Side-chain replacements in a minibinder against an Aeromonas zinc ribbon protein

The target was a double zinc ribbon domain-containing protein from Aeromonas, possibly one domain of it: MDLTDTLLTLAGLITAGLILRNRALGQPDWEALPTLPEYLARHPDCVTGDDENARCHACGSDKVVFHPLTGVGDYRLRHTCLACGKILFRSRAIL

The starting design was an 87-residue helical minibinder: MEEIIEKFERFIEELEQQHDPAFVEMIRRFFRQFVRRQRRRQQQQQQHQSEQEILEDLREELEAFIASFPSEEQQEVLRRMLRVLLQ

Predicted complex (target, then binder):
Amino acid sequence: MDLTDTLLTLAGLITAGLILRNRALGQPDWEALPTLPEYLARHPDCVTGDDENARCHACGSDKVVFHPLTGVGDYRLRHTCLACGKILFRSRAIL
Amino acid sequence: MEEIIEKFERFIEELEQQHDPAFVEMIRRFFRQFVRRQRRRQQQQQQHQSEQEILEDLREELEAFIASFPSEEQQEVLRRMLRVLLQ
């Protein structure tokens, strides 16, 4: 067994594992969130004039902000009410 | 409000030359949503908000946005934006 081949194999496995872990972080919890259209279908009174946002169904606040799920380059966004802290719906960054 | 928008546009133009397009687009989306929220509140006519009230809302919302990023580098960029927009 060549030492170089062993090291390349381990590096490949570690890299693959890191990629899979990064893709998997929070995915089921994020997928459980409604999309904006689904959220508004459940809560029609939360419609605003902003087609990218909605009111919080729990407290009525329009201070709903978004953030990436895991950080830089993550296209998965969570939208959270700043007033009460509830996580409301998901979206995707377009890039 | 127009002064804040002008400051943002100057800031974001510099940022586009230095940072990942996805990060820049998230910042544009954040600010777009902030402006839309402020304009909607004025149309609902409770009151004409002062610039100080608008800036306080911006501080609150931007600090929450900053806190959501795990990268210290990205947080520092956003804190610089906060300083530019508030001053």
């Amino acid at each position: 067994m060549d030492l170089t081949d062993t090291l390349l194999t381990l590096a490949g496995l570690i890299t693959a594992g890191l990629i899979l872990r990064n893709r998997a972080l929070g995915q089921p919890d994020w997928e459980a969130l409604p999309t904006l259209p689904e959220y508004l279908a459940r809560h029609p009174d939360c419609v605003t004039g902003d087609d990218e946002n909605a009111r919080c169904h729990a407290c009525g606040s329009d201070k709903v902000v978004f953030h990436p799920l895991t950080g830089v380059g993550d296209y998965r966004l969570r939208h959270t009410c700043l007033a009460c802290g509830k996580i409301l719906f998901r979206s995707r960054a377009i890039l | 409000m127009e002064e804040i928008i002008e400051k943002f546009e100057r800031f974001i133009e510099e940022l586009e030359q230095q940072h990942d397009p996805a990060f820049v687009e998230m910042i544009r989306r954040f600010f777009r949503q902030f402006v839309r929220r402020q304009r909607r509140r004025q149309q609902q006519q409770q009151q004409h908000q002062s610039e100080q009230e608008i800036l306080e809302d911006l501080r609150e919302e931007l600090e929450a946005f900053i806190a959501s990023f795990p990268s210290e580098e990205q947080q520092e960029v956003l804190r610089r934006m906060l300083r530019v927009l508030l001053q």

The target's site included a strand running from V64 to P68, flanked by hydrophobic V72, L77 and L82. Nearby loops carried acidic D50, D51, E52 and D62, along with basic K63. The binder met this surface mainly with its second and third helices.

All structures and effects here came from computed predictions of the interface, not from measurements. Each mutant was built on and compared with the best design so far, called the reference.

The first replacement was Q33N, in binder helix 2, where glutamine lay against target F66. Relative to the starting design, it made the predicted interaction stronger, and the mutant became the reference. Asparagine only grazed target D50, E52 and F66, so the shorter side chain may simply have fitted more easily.

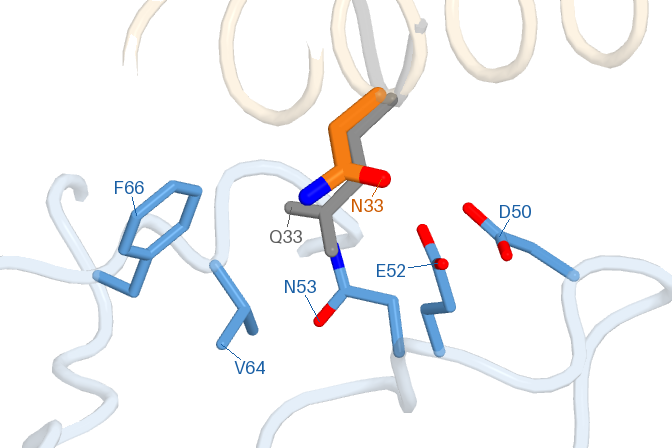
Q33N beside target D50, E52 and F66, with the old side chain in gray, the new one in orange and target residues in blue. The close-ups each come from a single predicted structure, whose polar contacts are dashed; the discussion ignores those that don't recur across predictions.

H19Q+N33Q+R41K changed a loop histidine with no steady target contact, the new asparagine, and an arginine that formed a salt bridge with target D62. In predicted terms, this was a setback. Q33 returned to target F66, while Q19 and K41 held no lasting contacts. Undoing the earlier gain and losing the bridge could both have contributed.

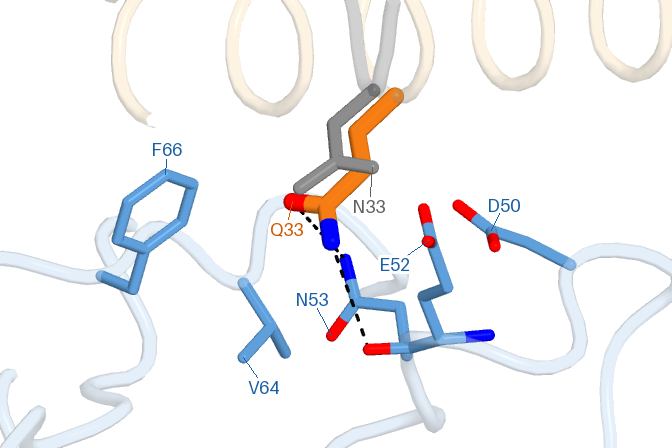
N33Q near target E52, N53 and F66.

M26W replaced a helix 2 methionine resting on target P68. This mutant was expected to bind less avidly than the reference. Tryptophan reached target F66, P68, V72, L77 and A93, but its rigid ring perhaps fitted less comfortably than flexible methionine. Touching more residues need not mean fitting better.

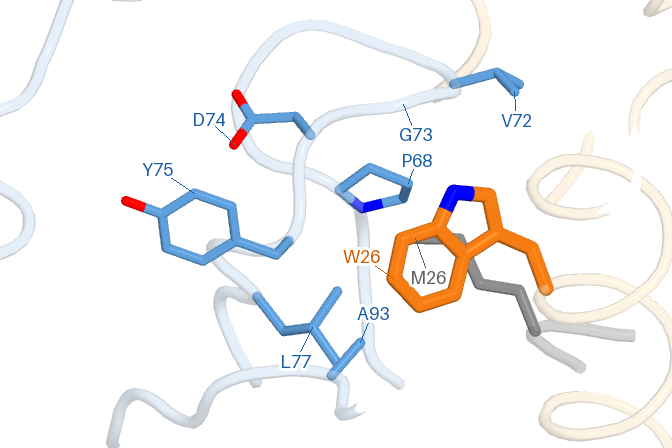
M26W among target P68, V72, L77 and A93.

R32K changed a helix 2 arginine paired with target E52. The modelled interaction became weaker. Lysine kept the salt bridge, and binder R29 gained one to the same glutamate, so the contacts left the loss unexplained. Arginine's broad guanidinium group may grip a carboxylate better.

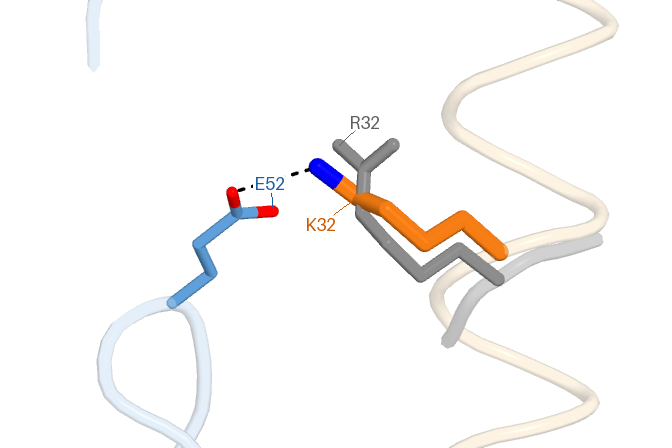
R32K facing target E52.

A64L enlarged a helix 3 alanine that touched target L82. The prediction was a large setback. Leucine still met L82, but binder F30 lost target F66 and binder R36 lost its bridge to target E52. The extra bulk probably displaced the binder.

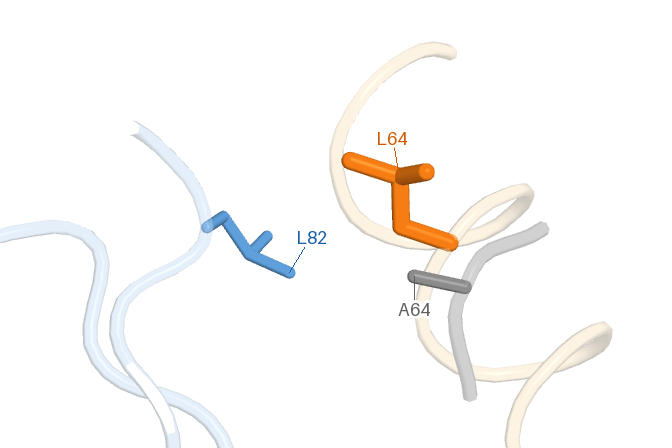
A64L next to target L82.

N33L replaced the asparagine at the edge of target D50, E52 and F66. The mutant was expected to bind about as avidly as the reference, which was retained. Leucine rested against target E52 and F66. Asparagine and leucine are both shorter than glutamine and branch at the same carbon, suggesting that shape mattered more than polarity.

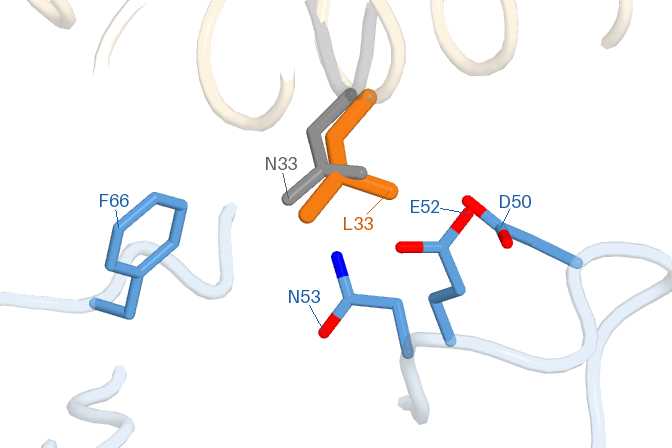
N33L near target D50, E52 and F66.

R36K altered the helix 2 arginine that bridged target D50, D51 and E52. It weakened the computed interaction. Lysine kept only D50, presumably because its compact charged tip could not span the acidic loop.

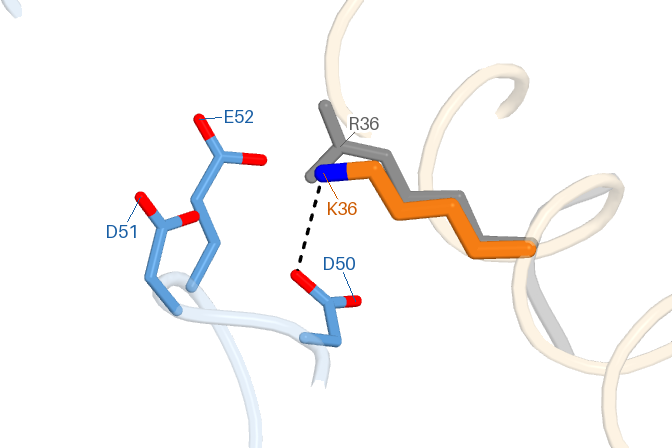
R36K at target D50, D51 and E52.

S68G removed the side chain of a helix 3 serine lying against target H67. The predicted result was a large improvement, and this mutant became the reference. Glycine scarcely contacted H67, but binder F65 gained a backbone hydrogen bond to it. Binder M26 and R29 also reached target V72 and L77, respectively, although some other contacts lapsed. Removing the side chain probably let the helix settle against the strand.

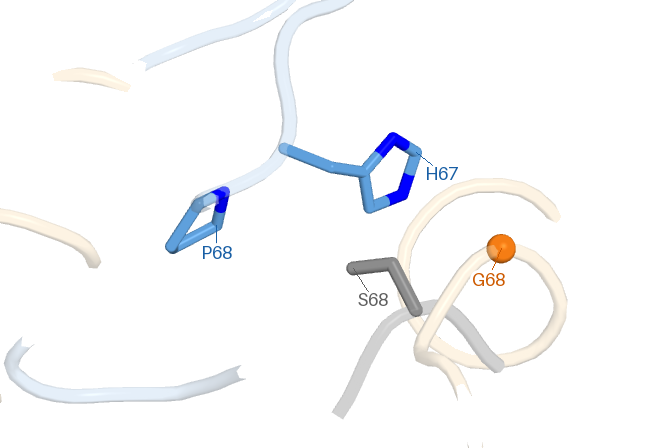
S68G beside target H67 and P68.

N33Q+Q44R+V84I changed the asparagine near the acidic loop, a helix 2 glutamine brushing target R55, and a helix 4 valine without steady target contact. The mutant was expected to bind far less avidly. Q33 hydrogen-bonded to target N53 and the E52 backbone, R44 grazed target D62, and I84 stayed clear. Meanwhile, binder F23 and M26 lost target V72. Glutamine at 33 was again a suspect, but its share could not be separated.

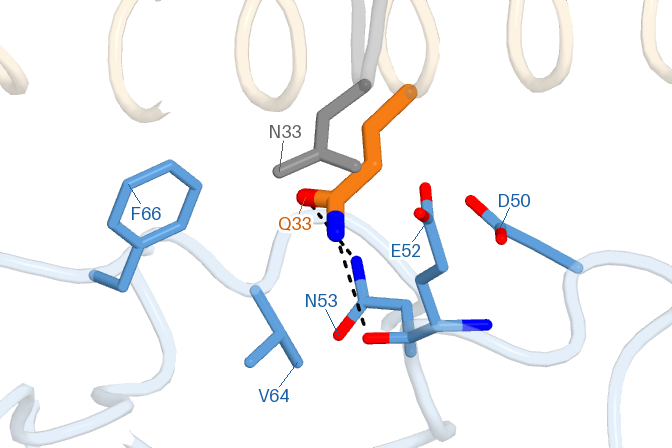
N33Q among target E52, N53 and F66.

R37K replaced a helix 2 arginine that lay along target D62 and K63 and hydrogen-bonded to the backbones of D62 and V64. The predicted interaction became much weaker. Lysine kept only the V64 bond. Charge alone was apparently insufficient where arginine could donate hydrogen bonds to separate backbone sites.

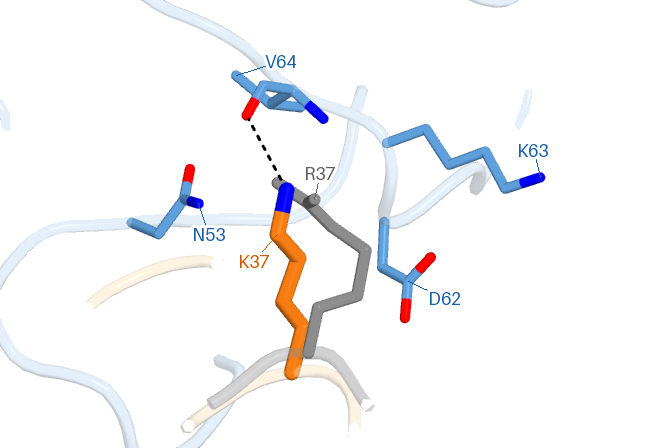
R37K alongside target D62, K63 and V64.

Q44R was then tried alone, at the glutamine skimming target R55. It was predicted to be a neutral change and was not kept. Arginine made only glancing contact with target D62, as suited a peripheral position. This pointed to the other replacements, or their combination with it, as the problem in N33Q+Q44R+V84I.

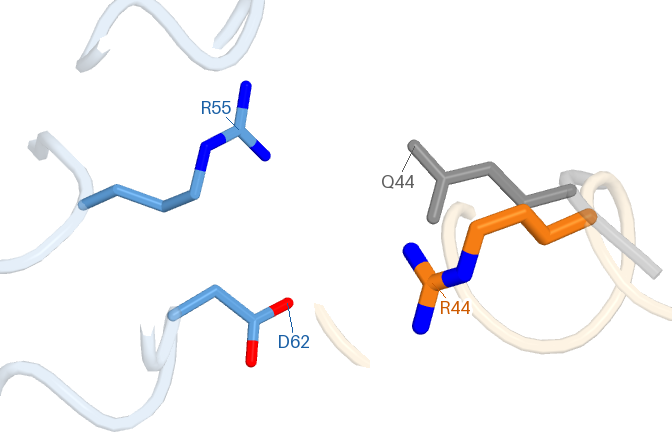
Q44R near target R55 and D62.

R41M+E61K+Q74N changed the arginine paired with target D62, a helix 3 glutamate against target K63, and a helix 4 glutamine hydrogen-bonded to the target T70 backbone. The mutant was expected to bind far less avidly. It could not be placed on the target with confidence, so its contacts were unknown. Removing a salt bridge and putting lysine beside lysine were plausible but unproven causes.

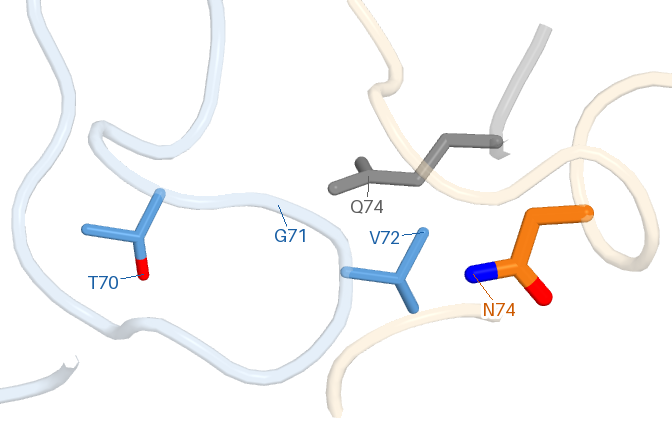
Q74N near target T70, G71 and V72, with the mutant laid onto the reference's pose.

R36F put an aromatic ring in place of the arginine spanning target D50, D51 and E52. It greatly weakened the modelled interaction. Phenylalanine leaned on target G49 and D50 but could form no salt bridges. Together with R36K, this suggested that the loop needed both arginine's charge and its breadth.

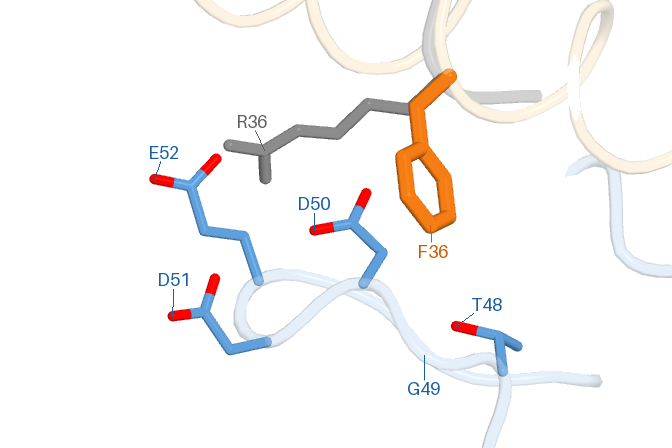
R36F by target G49, D50, D51 and E52.

E60F replaced a helix 3 glutamate that now only brushed target K63. The computed outcome was a large setback. Phenylalanine found target L82, but binder F23 and M26 lost target V72, and binder R29 lost target L77. As with A64L, bulk near target L82 seemed to disturb packing elsewhere.

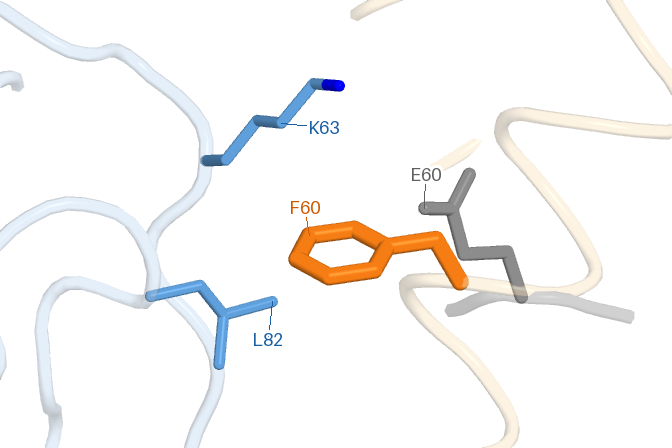
E60F near target K63 and L82.

R40Q changed a helix 2 arginine that touched target T48 and bridged D62, while lying close to the like-charged target R55. The mutant was expected to bind far less avidly. Glutamine contacted only target G49. The lost attraction and packing probably outweighed any relief from repulsion.

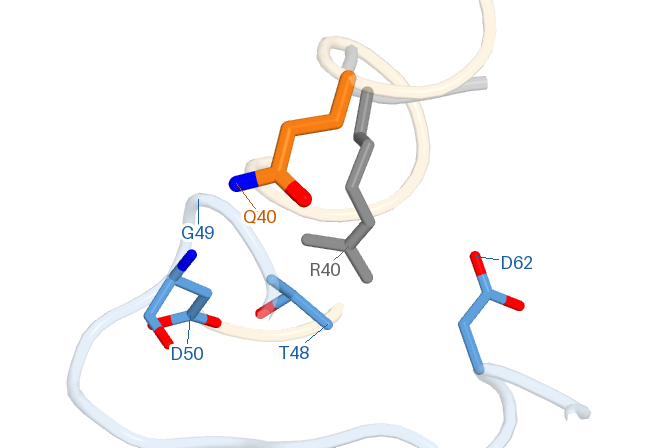
R40Q among target T48, G49 and D62.

H19Q+E61L+Q74H changed the non-contacting loop histidine, the glutamate against target K63, and the glutamine bonded to the target T70 backbone. It made the predicted interaction stronger, and the mutant became the reference. Q19 still had no steady contact, L61 lay along target K63, and H74 rested on target V72. Binder E60 regained target L82 and its bridge to K63, although that bridge had also appeared in poorer mutants. Better nonpolar packing may have helped, but no single replacement could be credited.

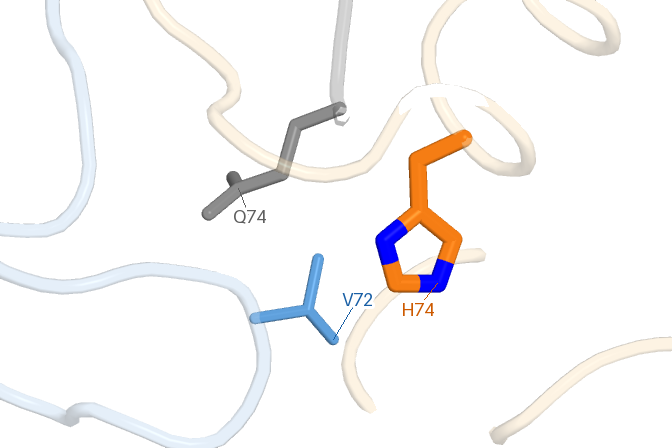
Q74H beside target V72, with the previous binder laid onto the new pose.

That mutant was the best overall. It carried H19Q+Q33N+E61L+S68G+Q74H and had a confidently modelled interface, predicted to be far better than that of the starting design: MEEIIEKFERFIEELEQQQDPAFVEMIRRFFRNFVRRQRRRQQQQQQHQSEQEILEDLRELLEAFIAGFPSEEHQEVLRRMLRVLLQ

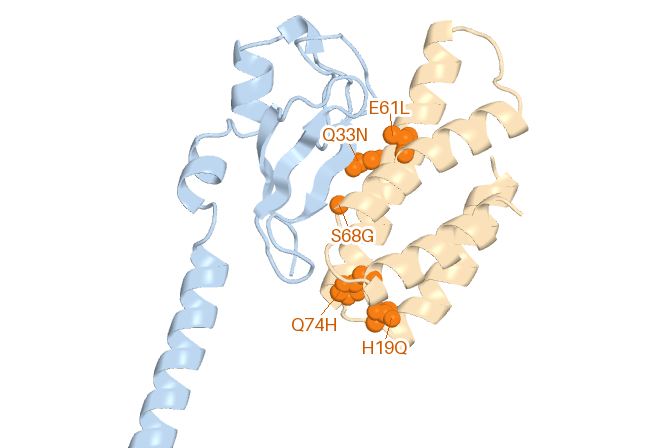
The final complex, with the target in pale blue, the binder in pale orange and side chains that differ from the start as orange spheres.

The predictions favored arginines along binder helix 2: R32 and R36 for the target's D50 to E52 loop, R37 for the backbone around target D62, and R40 near target T48. Binder R41 paired with target D62, though it was never changed alone. Lysine fell short at 32, 36 and 37, as did uncharged residues at 36 and 40.

Against target F66, H67, P68 and V72, the favored design placed nonpolar F23, M26, F30, F65 and F69, of which only M26 was varied. The predictions preferred glycine at binder 68, alanine at 64, glutamate at 60, and asparagine or leucine at 33, with L61 and H74 supported only as part of a combination. They disfavored added bulk at 26, 60 and 64, even when the larger side chain found a hydrophobic partner.